The target was a bacterial DUF488 domain-containing protein.

Target sequence: MSRQKTKIELARAYDASAPAGQYRVLIDRIWPRGVKKEELKIDVWKKDLAPSTELRKWFNHDSERWDEFRKRYFEELDGRENEVAELLEASGGKVILLLYGAKDEQHNQAVALKQWIEQNTTSRRNA

Starting binder sequence: QSDNVAAFYLLFRRWARRAAKNPKYRPEIRRLQRQMAKAYRAGDAAEMRRVAREMLRFIRRVQQ

All structures and outcomes described here were computed from models of the binding interface, and none was measured.

The first step changed binder leucine 11 to methionine. In helix 1, the leucine had packed against Val84, Ala85, Leu88, Trp116, Asn120 and Thr121 of the target. The mutation was predicted to improve binding, and the variant became the current lead. Met11 kept target Val84, Ala85 and Trp116 and reached Glu81, while binder Arg14, Trp15 and Arg18 gained contacts nearby. The flexible, unbranched side chain may have let the helix settle more comfortably against this largely hydrophobic patch.

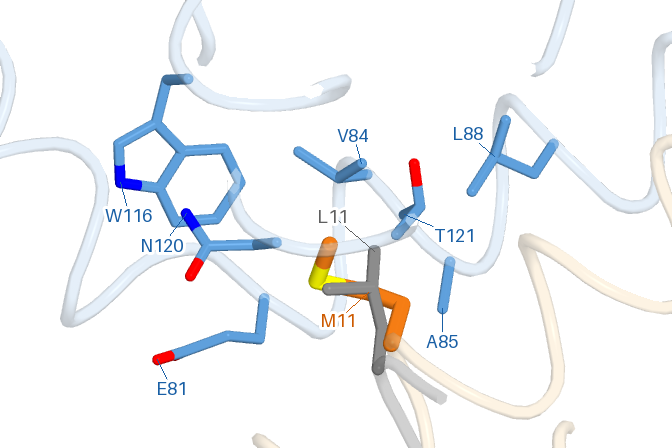
Binder leucine 11 to methionine near target Val84, Ala85 and Trp116, with the old side chain gray, the new one orange and target residues blue. These views use one predicted model apiece and draw its polar contacts as dashes; a bond that most other predictions lack is treated as absent in the text.

The next step combined two mutations in helix 1, leucine 10 to tyrosine and arginine 14 to leucine. Leu10 had touched target Thr121, while Arg14 had formed salt bridges with target Asp78 and Glu81 and a hydrogen bond with Asn120. The pair scored about level with the current lead and was not kept. Tyr10 still touched target Thr121, and Leu14 lay against target Glu81 and Asn120. Packing may have offset the lost polar contacts, although the two effects could not be separated.

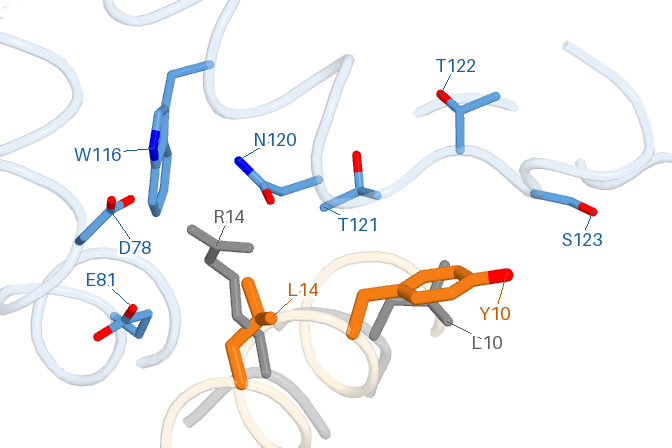
Binder leucine 10 to tyrosine and arginine 14 to leucine, near target Asp78, Glu81, Asn120 and Thr121.

Binder asparagine 4 to glutamine followed, at the start of helix 1. Asn4 had touched target Gly93 and hydrogen-bonded to Ser91 and the backbone of Lys94. The calculation disfavored this mutation. Gln4 retained target Gly93 and Lys94 and added Thr6, but the Ser91 bond disappeared, as did a backbone bond between binder Ser2 and target Gly93. The extra methylene probably moved the amide out of register with this loop.

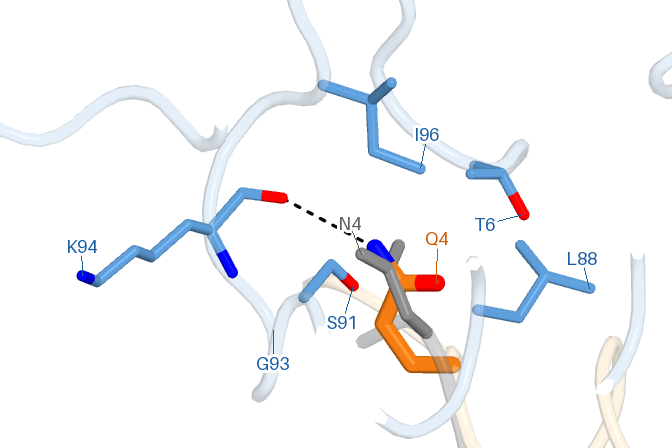
Binder asparagine 4 to glutamine, near target Thr6, Ser91, Gly93 and Lys94.

The mutation of binder alanine 7 to histidine replaced a helix 1 methyl group that had rested on target Leu88 and Thr121. The variant scored far below the current lead. His7 lost target Leu88 and engaged Gln4, Lys5 and Thr6, and binder Ser2 again lost its backbone bond. Despite new hydrogen bonds, the ring was probably too bulky for the space that alanine had occupied.

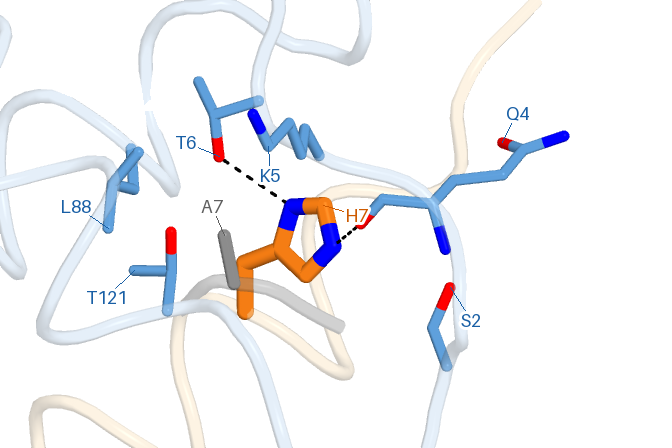
Binder alanine 7 to histidine, near target Gln4, Lys5, Thr6, Leu88 and Thr121.

Further along helix 1, the next step changed arginine 18 to asparagine. The arginine had made a salt bridge with target Glu81 and a hydrogen bond to the Asp78 backbone. Predicted binding was essentially unchanged, and the current lead stood. Asn18 made no persistent contact with the target, which suggested that the arginine's interactions contributed little on balance.

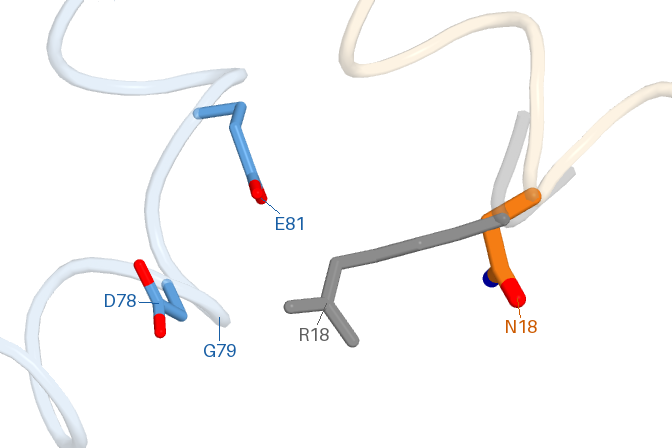
Binder arginine 18 to asparagine, near target Asp78, Gly79 and Glu81.

Binder asparagine 4 to tyrosine replaced the amide that had contacted target Ser91, Gly93 and Lys94. This mutation was favored by the calculation and carried forward. Tyr4 gave up the asparagine's hydrogen bonds and lay across target Leu88, Glu89, Gly92 and Gly93, while binder Ser2 and Asp3 gained bonds to the target backbone. Glycines leave the main chain exposed, and a flat ring may have covered that surface better than either amide.

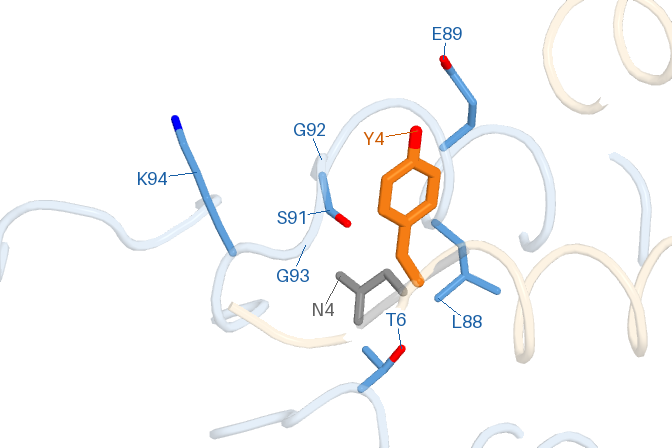
Binder asparagine 4 to tyrosine, near target Leu88, Glu89, Gly92 and Gly93.

In binder helix 3, arginine 53 to methionine was paired with leucine 56 to phenylalanine. Arg53 had only grazed target Glu89, whereas Leu56 had packed against target Glu86 and Glu89. The calculation strongly disfavored the pair. The variant could not be placed reliably on the target, so its contacts were unknown. Crowding by the phenyl ring was one possibility, but neither mutation could be singled out.

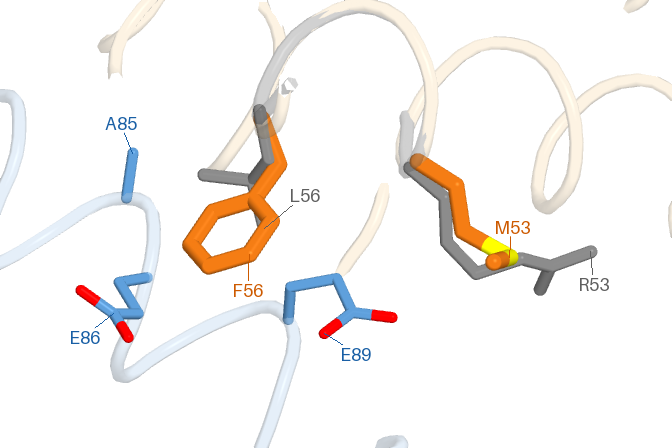
Binder arginine 53 to methionine and leucine 56 to phenylalanine, overlaid on the earlier pose near target Ala85, Glu86 and Glu89.

The following step changed binder arginine 18 to aspartate, reversing the charge of the residue that had bonded to target Asp78 and Glu81. It was predicted to impair binding. Like asparagine before it, Asp18 found no lasting partner. Since the neutral replacement had been tolerated, the likely cause was repulsion between the new carboxylate and this acidic part of the target.

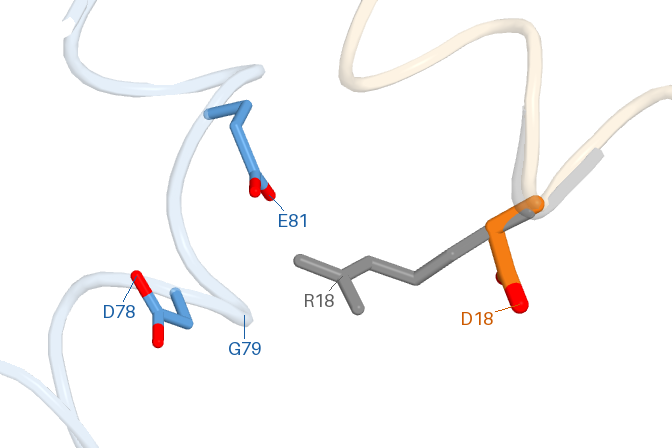
Binder arginine 18 to aspartate, near target Asp78, Gly79 and Glu81.

Phenylalanine 8 to leucine and leucine 56 to histidine then altered binder helices 1 and 3 together. Phe8 had rested on target Ala85 and Glu89, and Leu56 on target Glu86 and Glu89. This variant scored far below the current lead. Leu8 kept only target Ala85, His56 shifted to target Asn82, and binder Ser2 and Asp3 lost their hydrogen bonds to the target. Reduced nonpolar coverage of the target helix may have displaced the binder, though either mutation could have been responsible.

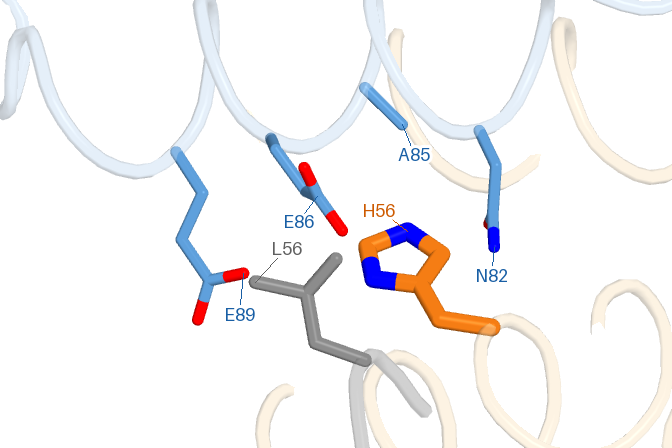
Binder leucine 56 to histidine, near target Asn82, Ala85, Glu86 and Glu89.

The next step joined serine 2 to valine, in the binder's N-terminal loop, with arginine 13 to aspartate in helix 1. Ser2 had hydrogen-bonded to the backbone of target Gly93, while Arg13 had made no regular contact. The pair scored above the current lead, and both mutations were retained. Val2 occupied a different site, pairing its backbone with target Thr6 and packing against Thr121 and Ser123. Binder Tyr4 gained backbone bonds to target Gln4 and Thr6 but left Glu89, which now formed a salt bridge with binder Arg53. Valine's preference for extended backbones may have encouraged this rearrangement, although Asp13, still without a partner, could have acted indirectly.

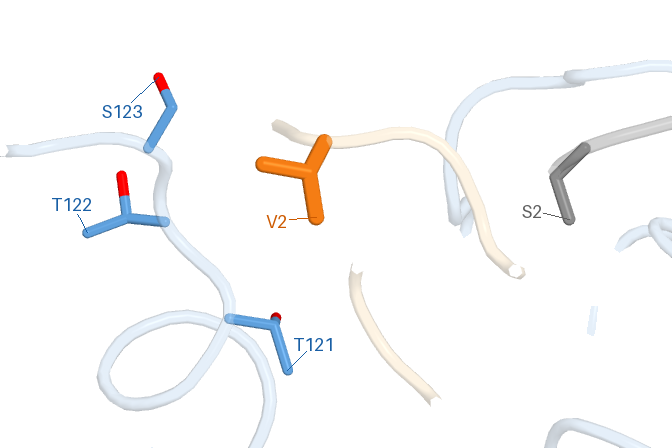
Binder serine 2 to valine, with the earlier binder overlaid on the new pose near target Thr121, Thr122 and Ser123.

Binder arginine 60 to histidine altered a helix 3 residue that had only brushed target Glu86. The calculation showed no clear preference, and arginine was kept. His60 hydrogen-bonded to that glutamate, but competition from water may have left the bond with little net value.

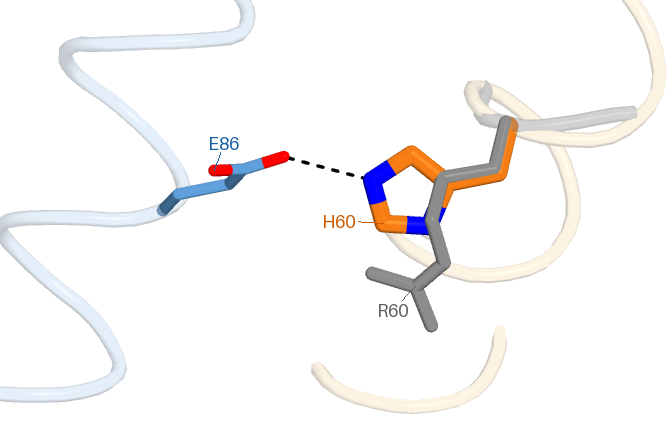
Binder arginine 60 to histidine, near target Glu86.

Binder tyrosine 4 to serine came next. By now Tyr4 packed against target Met1, Gly92 and Gly93 and hydrogen-bonded to Gln4, Thr6 and Gly92. The mutation was disfavored by the calculation. Ser4 bonded to the backbones of target Ser2 and Gln4 but lost the ring's packing, suggesting that a hydroxyl alone could not stand in for the aromatic surface.

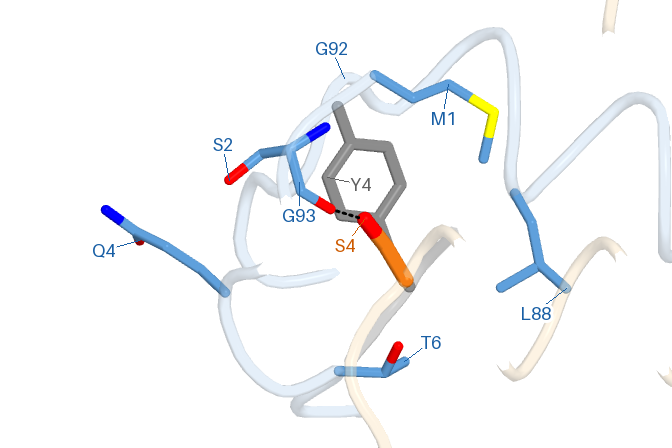
Binder tyrosine 4 to serine, near target Met1, Gln4, Thr6, Gly92 and Gly93.

The mutation of binder leucine 56 to glycine removed a side chain that had lain against target Ala85, Glu86 and Glu89. It was predicted to impair binding severely. No dependable arrangement of the complex emerged, leaving no new contacts to inspect. Glycine probably both eliminated useful packing and loosened helix 3.

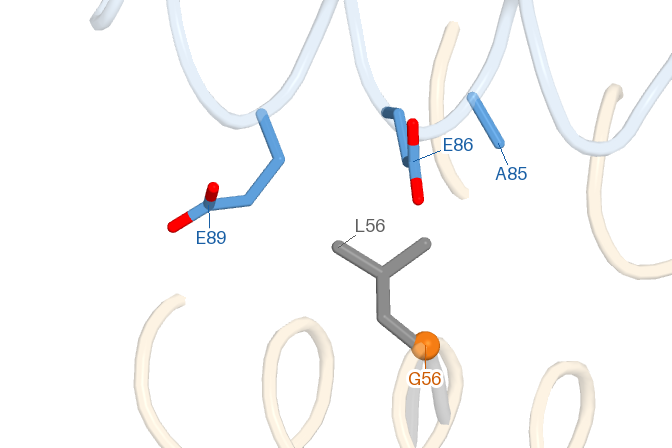
Binder leucine 56 to glycine, overlaid on the earlier pose near target Ala85, Glu86 and Glu89.

Another step combined tyrosine 40 to leucine, in binder helix 2, with alanine 45 to aspartate in helix 3. Tyr40 had packed against target Arg3 and bonded to it through its own backbone, while Ala45 had touched target Met1. The result scored far below the current lead. Leu40 scarcely reached target Arg3, which formed a salt bridge with binder Asp45, and binder Val2 lost a bond to target Thr6 and its contact with Thr121. The new charge pair apparently could not compensate for disturbing the two chains' N-terminal segments.

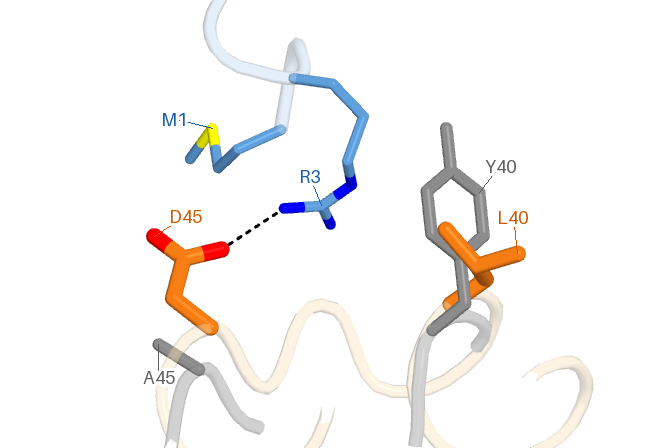
Binder tyrosine 40 to leucine and alanine 45 to aspartate, near target Met1 and Arg3.

Binder tyrosine 40 to phenylalanine removed the hydroxyl from the ring that had rested against target Arg3. The calculation strongly disfavored it. Phe40 had no sustained target contact, binder Val2 lost the same interactions as in the preceding step, and binder Tyr4 lost its backbone pairing with target Gln4. The contacts did not explain why the hydroxyl mattered, since Tyr40 had bonded through its backbone, but it may have helped position the neighboring segments.

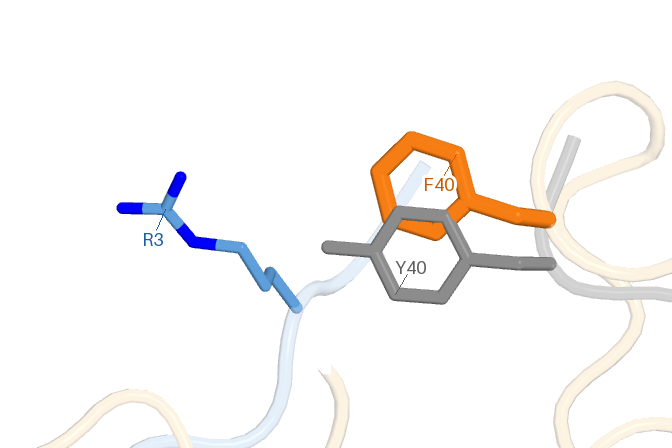
Binder tyrosine 40 to phenylalanine, near target Arg3.

Binder tyrosine 4 to valine was then tested with alanine 45 to threonine. Both original residues had touched target Met1, and the tyrosine had also spanned target Gln4, Thr6, Gly92 and Gly93. Together the mutations were predicted to impair binding. Val4 packed against target Thr6 and Leu88 without the former hydrogen bonds, and Thr45 only skimmed target Met1 and Ser2. Loss of the ring was a plausible cause, consistent with the serine result, but the threonine's share was unknown.

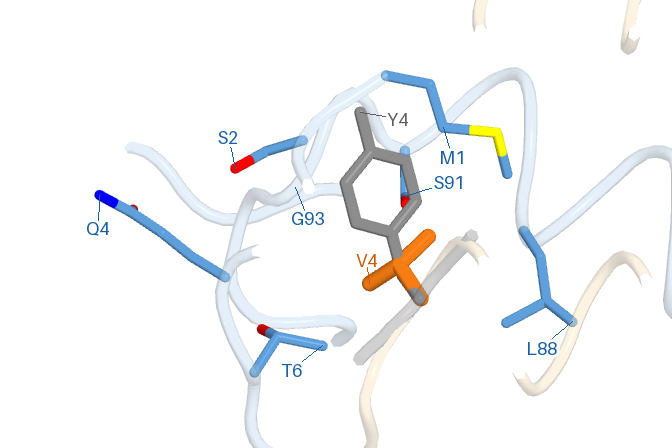
Binder tyrosine 4 to valine, near target Met1, Thr6, Leu88 and Gly93.

In the binder's N-terminal loop, aspartate 3 to asparagine neutralized a residue that had lain against target Arg3. The variant scored below the current lead. Asn3 turned to target Gln4 and Gly93, while binder Val2 lost its bonds to target Thr6 and its packing against Thr121. Although no salt bridge had been seen, attraction between the aspartate and the arginine may have helped hold the loop in register.

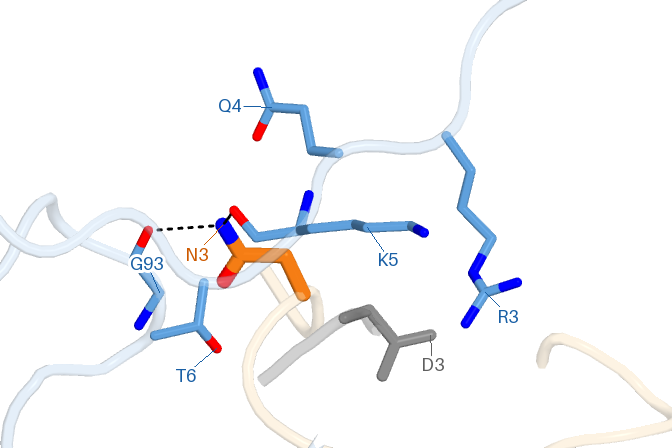
Binder aspartate 3 to asparagine, near target Arg3, Gln4, Thr6 and Gly93.

The best design overall therefore carried leucine 11 to methionine, asparagine 4 to tyrosine, serine 2 to valine and arginine 13 to aspartate. It scored far above the starting binder, and its interface was predicted with confidence.

Final binder sequence: QVDYVAAFYLMFDRWARRAAKNPKYRPEIRRLQRQMAKAYRAGDAAEMRRVAREMLRFIRRVQQ

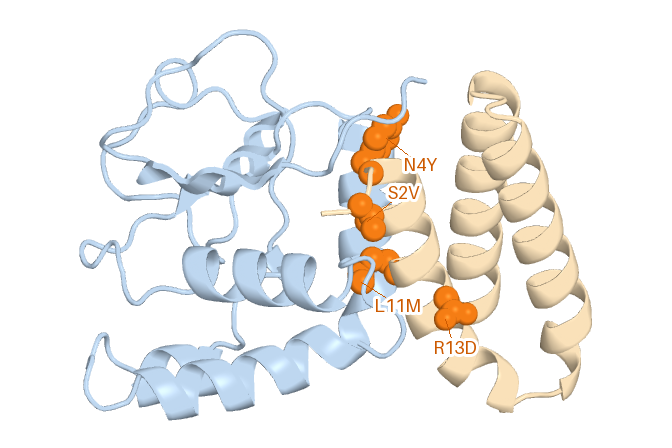
The final complex, with the target pale blue, the binder pale orange and side chains that differ from the start shown as orange spheres.

Taken together, the predictions favored a binder that covered the target helix around Val84, Ala85 and Leu88 with well-fitted nonpolar side chains. On the binder, this meant a flexible methionine at position 11, a small alanine at 7 and a leucine at 56, with Phe8 alongside them but never tested alone. At the target's N-terminal segment and glycine loop, the calculation preferred binder tyrosines at 4 and 40, aspartate at 3 and backbone pairing through Val2, whose benefit was seen only together with Asp13. Binder arginines 14, 18 and 60 faced acidic target residues but tolerated the replacements leucine (alongside Tyr10), asparagine and histidine, respectively. The changes to avoid in the binder were bulk at 7, negative charge at 18, glycine at 56, neutralization of Asp3, and loss of either the ring at 4 or the hydroxyl at 40.